Interviewer: The surface to be covered belongs to a thioesterase, an enzyme that cuts thioester bonds, from Robbsia andropogonis. It joins pieces of helix, strand and loop, mostly greasy, with a few charged side chains among them. The binder is a nanobody, and both chains are numbered straight through from their first residue.

Target: MDAYGHVNNSMYFVYMDQLRILWLESLGLQRPVGQGPAVVNAFMNYRRQLIYPADIICTLYAKPPGRSSMNTRFDVRRQDQPDVVVSDGGATVVWTDYALGQSVPLPDALRARLPAPLA
Starting binder: QVKLEESGGGLVQAGRSLRLSCAASEHTDGLYLMGWFRQAPGKERESVAVIESYAKEPSYADSVKGRFTISRDNAKKTLYLQMNSLKPEDTAVYYCAAGRTMMPSGISWGQGTQVTVSS

What holds the two together at the outset?

Designer: Three patches. In CDR2, binder E52 forms a salt bridge with target R31, Y54 hydrogen-bonds to R31 and packs against it and P37, and V50 and S59 rest on V33. In CDR3, M102 reaches I21, P37 and V39 and pairs backbone to backbone with V39, while P104 covers A38 and V40. L33 in CDR1 and framework F37 lie against Y98. All of this, structures and changes in binding alike, is what a computational model predicts; none of it has been observed in an experiment.

Interviewer: Trial 1 joins four mutations, L33G/E52P/Y54F/S59T. How does that fare?

Designer: The modelled interface deteriorates greatly, so the parent stays. The parent has L33 on Y98, E52 and Y54 on R31, and S59 on V33. For the variant the model settles on no reliable placement, so no new contacts can be read. One inference is that losing the E52 charge hurts, since proline cannot pair with R31, but four mutations move together and none can be singled out.

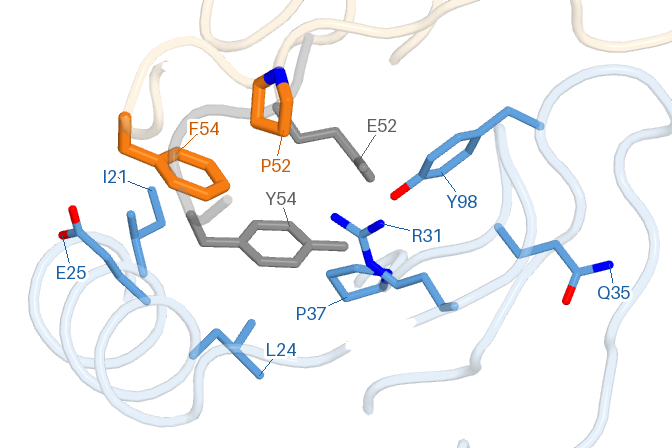
Y54F and E52P near target R31, P37 and Y98, with the old side chains gray, the new ones orange and the target's residues blue. Each close-up shows one of several predicted models, with close polar atoms joined by dashes; the discussion ignores those that don't recur across predictions.

Interviewer: Trial 2 is Y32I/Y54H/S59V/M102L, spread over all three loops.

Designer: Computed binding goes down, and the parent is kept. Y32 has only light contact with P37 and Y98, and I32 has none that lasts. H54 leaves R31 and P37 for I21. L102 moves to A38 and Y98, without the backbone pairing to V39, while V59 stays on V33. P104 gains T96 and G101, which evidently doesn't compensate. The likely cost is the lost grip on R31 and V39, though the mutations can't be separated.

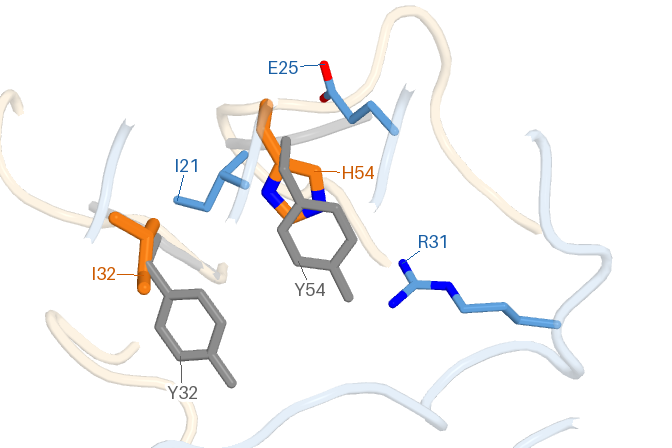
Y54H and Y32I, with target I21, E25 and R31.

Interviewer: Trial 3 is Y32R/E52L/Y54E/I107T. It takes the negative charge from 52 and puts one at 54.

Designer: It is predicted to bind much more weakly, and the parent is unchanged. E52 and Y54 both hold R31 in the parent, while Y32 and I107 only graze Y98. The model offers no trustworthy pose for the variant, so whether E54 ever meets R31 is unknown. Moving the charge may not replace a well-placed one, but that is a guess about a group of four.

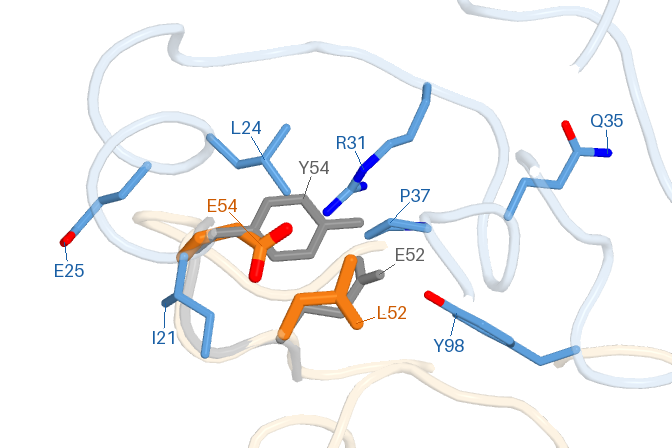
Y54E and E52L, with target R31, P37 and Y98 among the residues drawn.

Interviewer: Trial 4 is a single mutation at the edge of CDR2, S59D.

Designer: Predicted to be harmless: the ranking hardly moves, and the parent stays. S59 packs on V33. D59 keeps that contact and adds a salt bridge with R31. Perhaps the new bridge adds little because E52 already neutralizes that arginine.

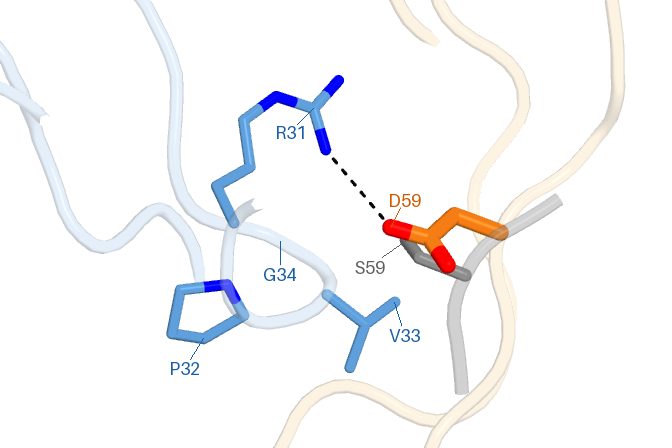
S59D beside target R31, P32, V33 and G34.

Interviewer: Trial 5 trims a long CDR3 side chain, M102V.

Designer: Computed binding is about level, so the mutation isn't carried forward. M102 touches I21, P37 and V39 and has the backbone pairing with V39; V102 is left packing on A38. On paper that is a real loss, and the contacts don't explain why the ranking holds.

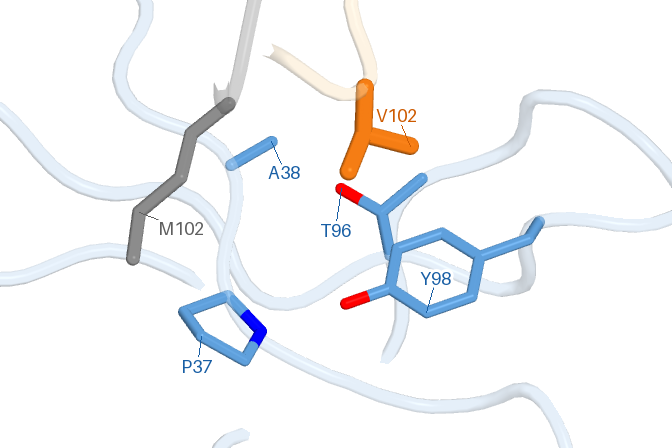
M102V with target P37, A38, T96 and Y98.

Interviewer: Trial 6 combines Y32N/L33K/E52P/P104S.

Designer: The modelled interface deteriorates, and the parent remains. Before the change, L33 covers Y98, E52 bridges to R31 and P104 packs on A38 and V40. Afterward the predicted pose is too uncertain to read. Polar side chains at 33 and 104 probably suit their greasy neighbors poorly, but E52P is in the mix too.

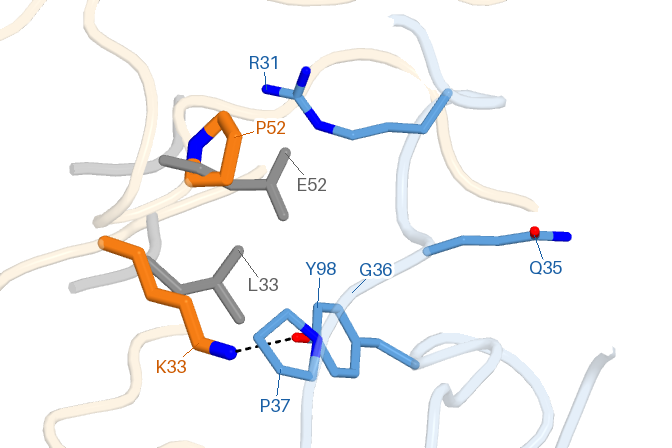
L33K and E52P, with target R31, Q35, P37 and Y98 among those drawn.

Interviewer: Trial 7 rebuilds much of CDR2: V50H/E52F/Y54K/S59I.

Designer: It is predicted to bind more weakly, and the parent stands. There are gains: H50 touches G34 as well as V33, F52 packs on R31 and Y98, I59 reaches R31, and Y32, M102 and M103 pick up I21, R20 and V39. But the salt bridge is gone, and K54 has no lasting contact. Lysine is probably repelled by R31, like charge facing like, though this trial can't isolate that.

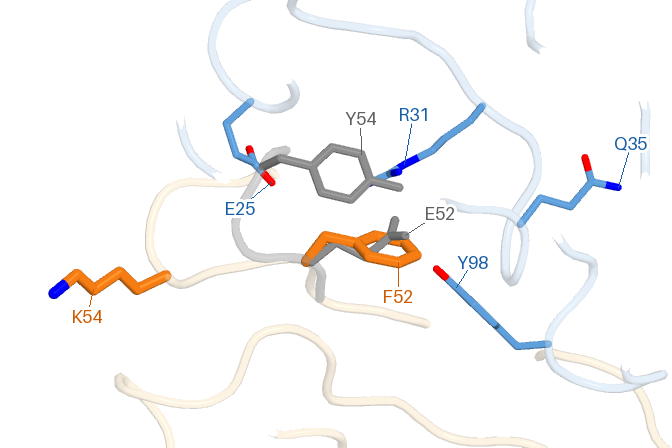
Y54K and E52F, with target E25, R31, Q35 and Y98.

Interviewer: Trial 8 goes greasy: Y32V/E52L/S53V/S59F.

Designer: Computed binding goes down sharply; the parent is retained. E52's bridge to R31 and S59's packing on V33 are the main contacts at stake, with Y32 and S53 only brushing the target. No dependable pose emerges. Leucine can't answer the arginine's charge, which may be part of the problem, but the group hides each share.

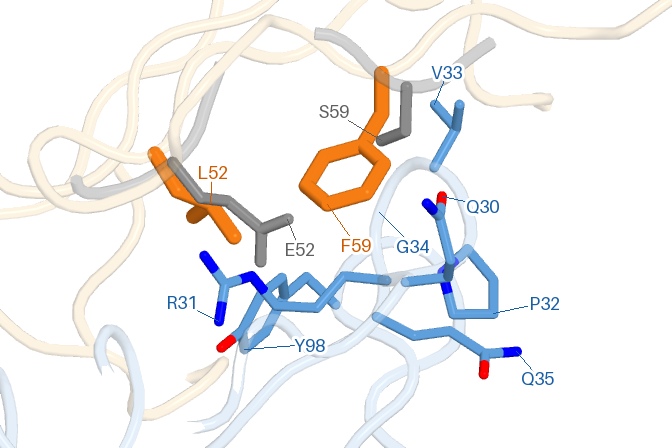
E52L and S59F, with target R31, V33 and Y98 among those drawn.

Interviewer: Trial 9 cuts a CDR1 side chain back, L33A.

Designer: Predicted to be harmless, with no real change and no new parent. L33 packs on Y98; A33 is too short to keep a steady contact. Presumably other residues, F37 among them, still cover that tyrosine well enough.

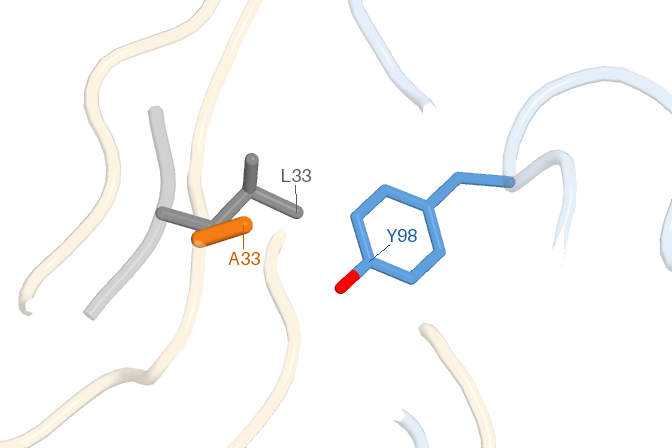
L33A facing target Y98.

Interviewer: Trial 10 is V50D/E52Y/S53N/S59K, which moves the acid from 52 to 50.

Designer: The ranking barely shifts, and the parent stays. D50 forms a salt bridge with R31, still touches V33, and its side chain hydrogen-bonds to the backbone of G34. Y52 packs on R31, K59 on R31 and V33, and N53 has no steady contact. The inference is that R31 wants a negative partner, and that position 50 can supply it when 52 doesn't.

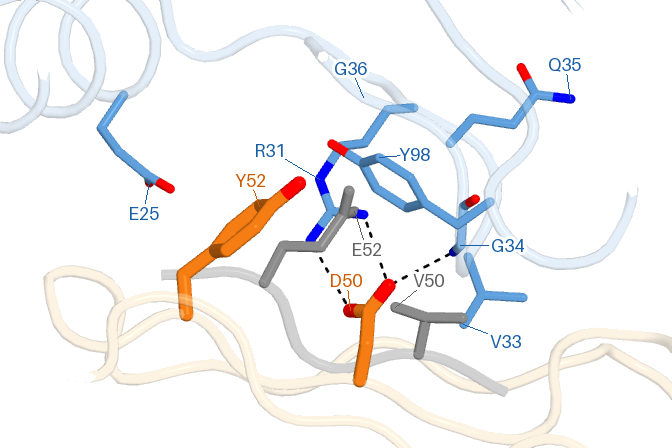
E52Y and V50D, with target R31, V33, G34 and Y98 among those drawn.

Interviewer: Trial 11 puts an aromatic at the CDR2 edge, S59Y.

Designer: It is predicted to be harmful, so the parent is kept. Yet the contacts look richer: S59 has only V33, while Y59 packs on R31 and V33 and hydrogen-bonds to R31 and to the backbone of L29. The contacts don't explain the drop. Fitting so large a side chain may carry a cost they don't show.

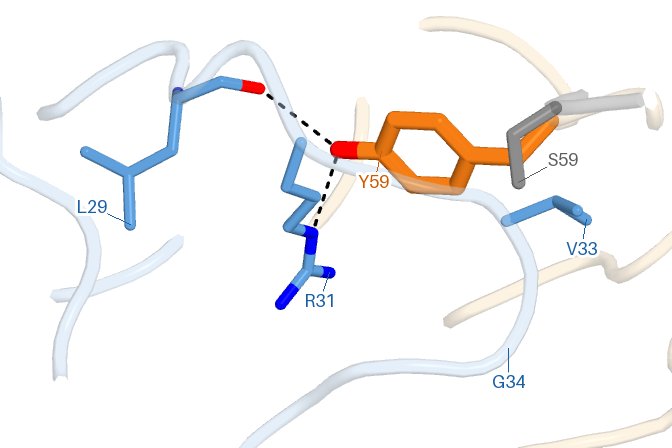
S59Y with target L29, R31, V33 and G34.

Interviewer: Trial 12 tries a smaller greasy residue there, S59V.

Designer: Computed binding stays put, as does the parent. Both serine and valine pack on V33, so swapping one small side chain for another seems to alter little.

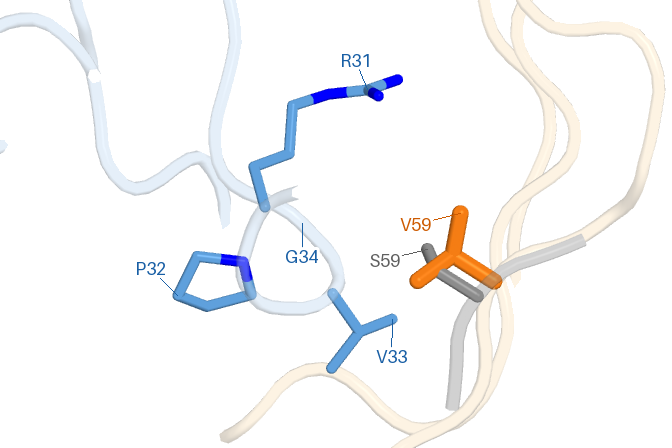
S59V with target R31, P32, V33 and G34.

Interviewer: Trial 13 turns to CDR3 with P104Y.

Designer: Computed binding goes up, and P104Y joins the parent. P104 packs on A38 and V40. Y104 keeps A38, gives up V40 and gains T96 and G101. A broad aromatic ring can probably cover more of these neighboring strands than a compact proline.

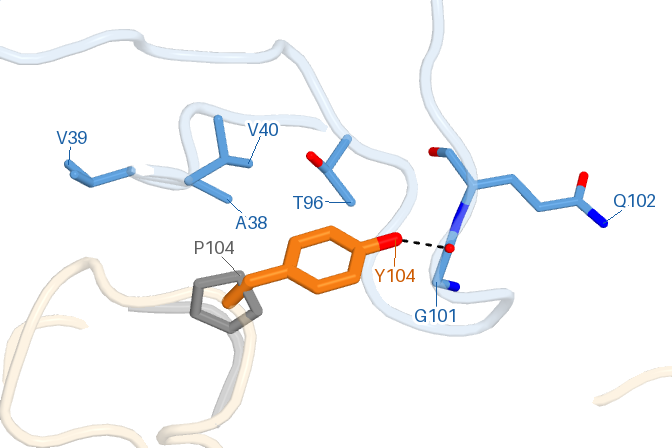
P104Y with target A38, V39, V40, T96 and G101 among those drawn.

Interviewer: Trial 14 adds a positive charge in CDR2, S53K, on that new parent.

Designer: It is predicted to make little difference, and isn't adopted. S53 only grazes I21 and E25, and K53 finds nothing steady. Next door, Y54 loses L24 and its hold on R31 and picks up L22. Why that loss doesn't register in the ranking is unclear.

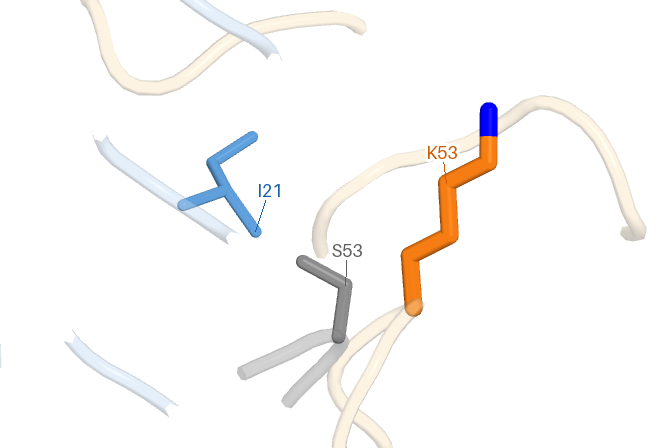
S53K near target I21.

Interviewer: Trial 15 swaps one aromatic for a larger one, Y54W.

Designer: The modelled interface improves, and Y54W is carried forward. Y54 packs on I21, L24, E25, R31 and P37 and hydrogen-bonds to R31. W54 gives up that hydrogen bond and E25, but adds L29 and W95 to its packing. More greasy area probably outweighs the lost polar contact.

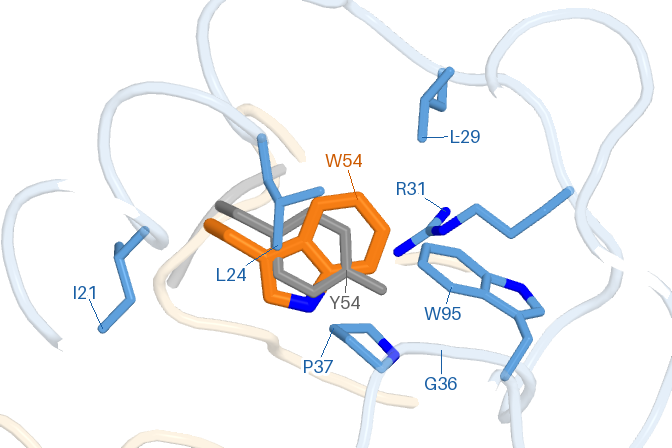
Y54W with target L24, L29, R31, P37 and W95 among those drawn.

Interviewer: Trial 16 shortens a CDR3 neighbor, M103S.

Designer: No meaningful change is computed, and the parent stays. Methionine and serine alike only skim V39, so there is little here to lose.

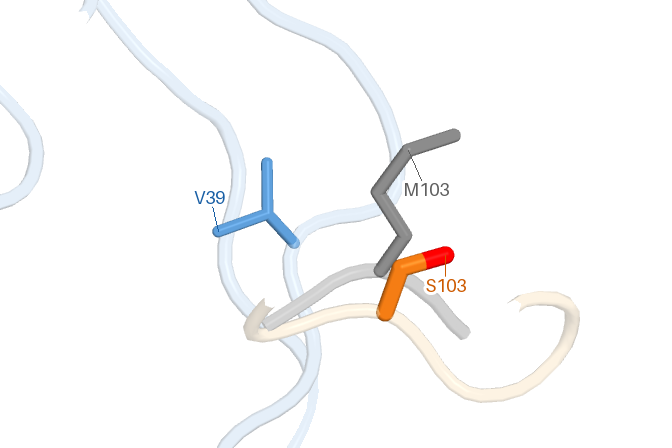
M103S near target V39.

Interviewer: Trial 17 is E52Q/S53T/S59E/M102I.

Designer: Predicted to be harmful as a set; the parent is unchanged. Q52 trades the salt bridge for loose contact around R31. E59 makes its own bridge to R31 but leaves V33. I102 keeps V39, including the backbone pairing, and drops R20 and P37. A charge at 59 may not fully stand in for E52, though the blame can't be divided.

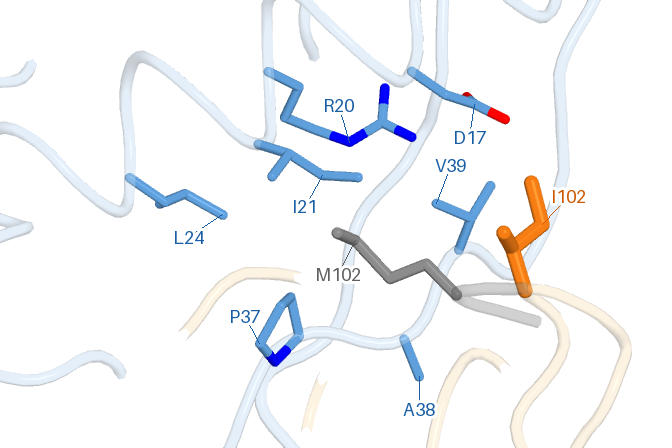
M102I with target R20, P37, A38 and V39 among those drawn.

Interviewer: Trial 18 is P58D, also in CDR2.

Designer: The ranking holds steady, and the mutation is dropped. Neither P58 nor D58 has a steady target contact, though K56 now packs on E25. A residue away from the interface has little direct say in it.

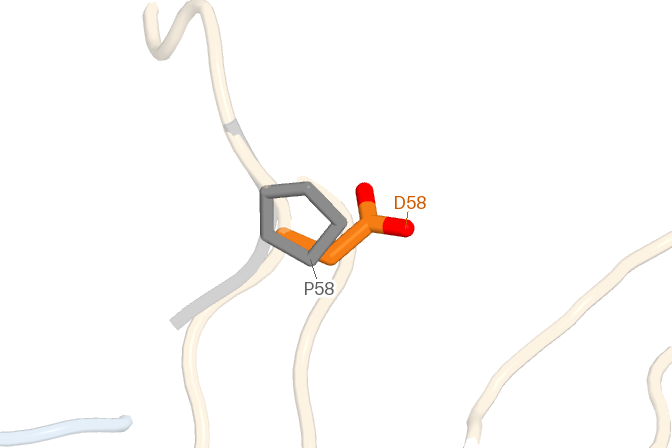
P58D, with no target residue close enough to be drawn.

Interviewer: Trial 19 is M34W/A55V/G99M/I107M.

Designer: It is predicted to bind more tightly, and all four mutations enter the parent. G99 touches nothing, while M99 packs on Y98. M107 stays on Y98, as I107 does. W34 has no steady contact, V55 only skims R31, and M102 gains A38. Extra greasy cover on Y98 is a plausible reason, but the trial doesn't isolate it.

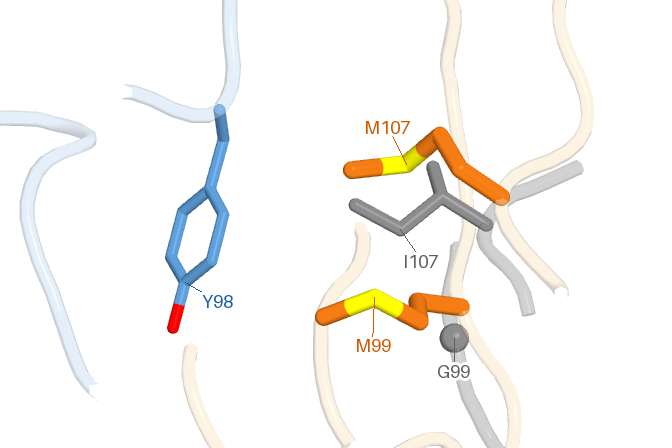
I107M and G99M around target Y98.

Interviewer: So where does the parent end up?

Designer: With P104Y, Y54W and the four mutations of trial 19. This is the best design of the series, predicted to bind far more tightly than the start, with a confidently modelled interface.

Final binder: QVKLEESGGGLVQAGRSLRLSCAASEHTDGLYLWGWFRQAPGKERESVAVIESWVKEPSYADSVKGRFTISRDNAKKTLYLQMNSLKPEDTAVYYCAAMRTMMYSGMSWGQGTQVTVSS

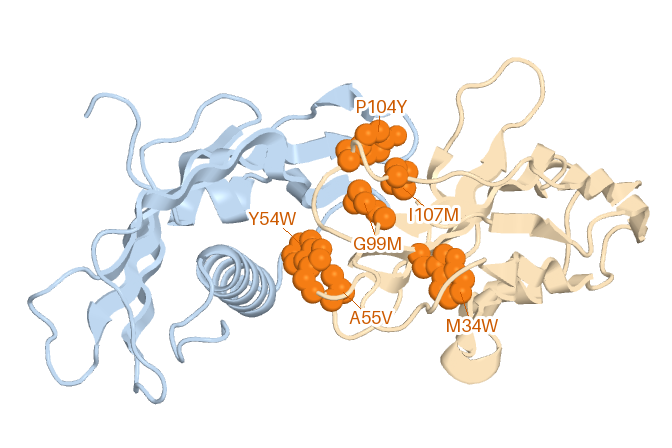
The whole final complex, target pale blue and binder pale orange, with the side chains that differ from the start as orange spheres.

Interviewer: What does this target want from a binder?

Designer: The predictions favor an acid facing R31. E52 does that job, and every set that removes it ranks lower except the one that brings in D50. At 54 they favor a large aromatic: tryptophan helps on its own, while phenylalanine, histidine, glutamate and lysine appear only in sets that fall. At 104, tyrosine beats proline, and in the final model its side chain also hydrogen-bonds to the backbone of Y98.

Target Y98 welcomes greasy cover, with M99 and M107 as likely but unseparated helpers; L33 touches it too, yet alanine is tolerated there. At 102, methionine makes broad contact, though valine ranks level. At 59, serine, valine or aspartate will do, and tyrosine is best avoided. Mutations at 103 and 58 look neutral. Above all, the predictions advise against giving up the acid opposite R31 without supplying another close by, and even then a replacement at 54 or 59 came only in sets that lost ground.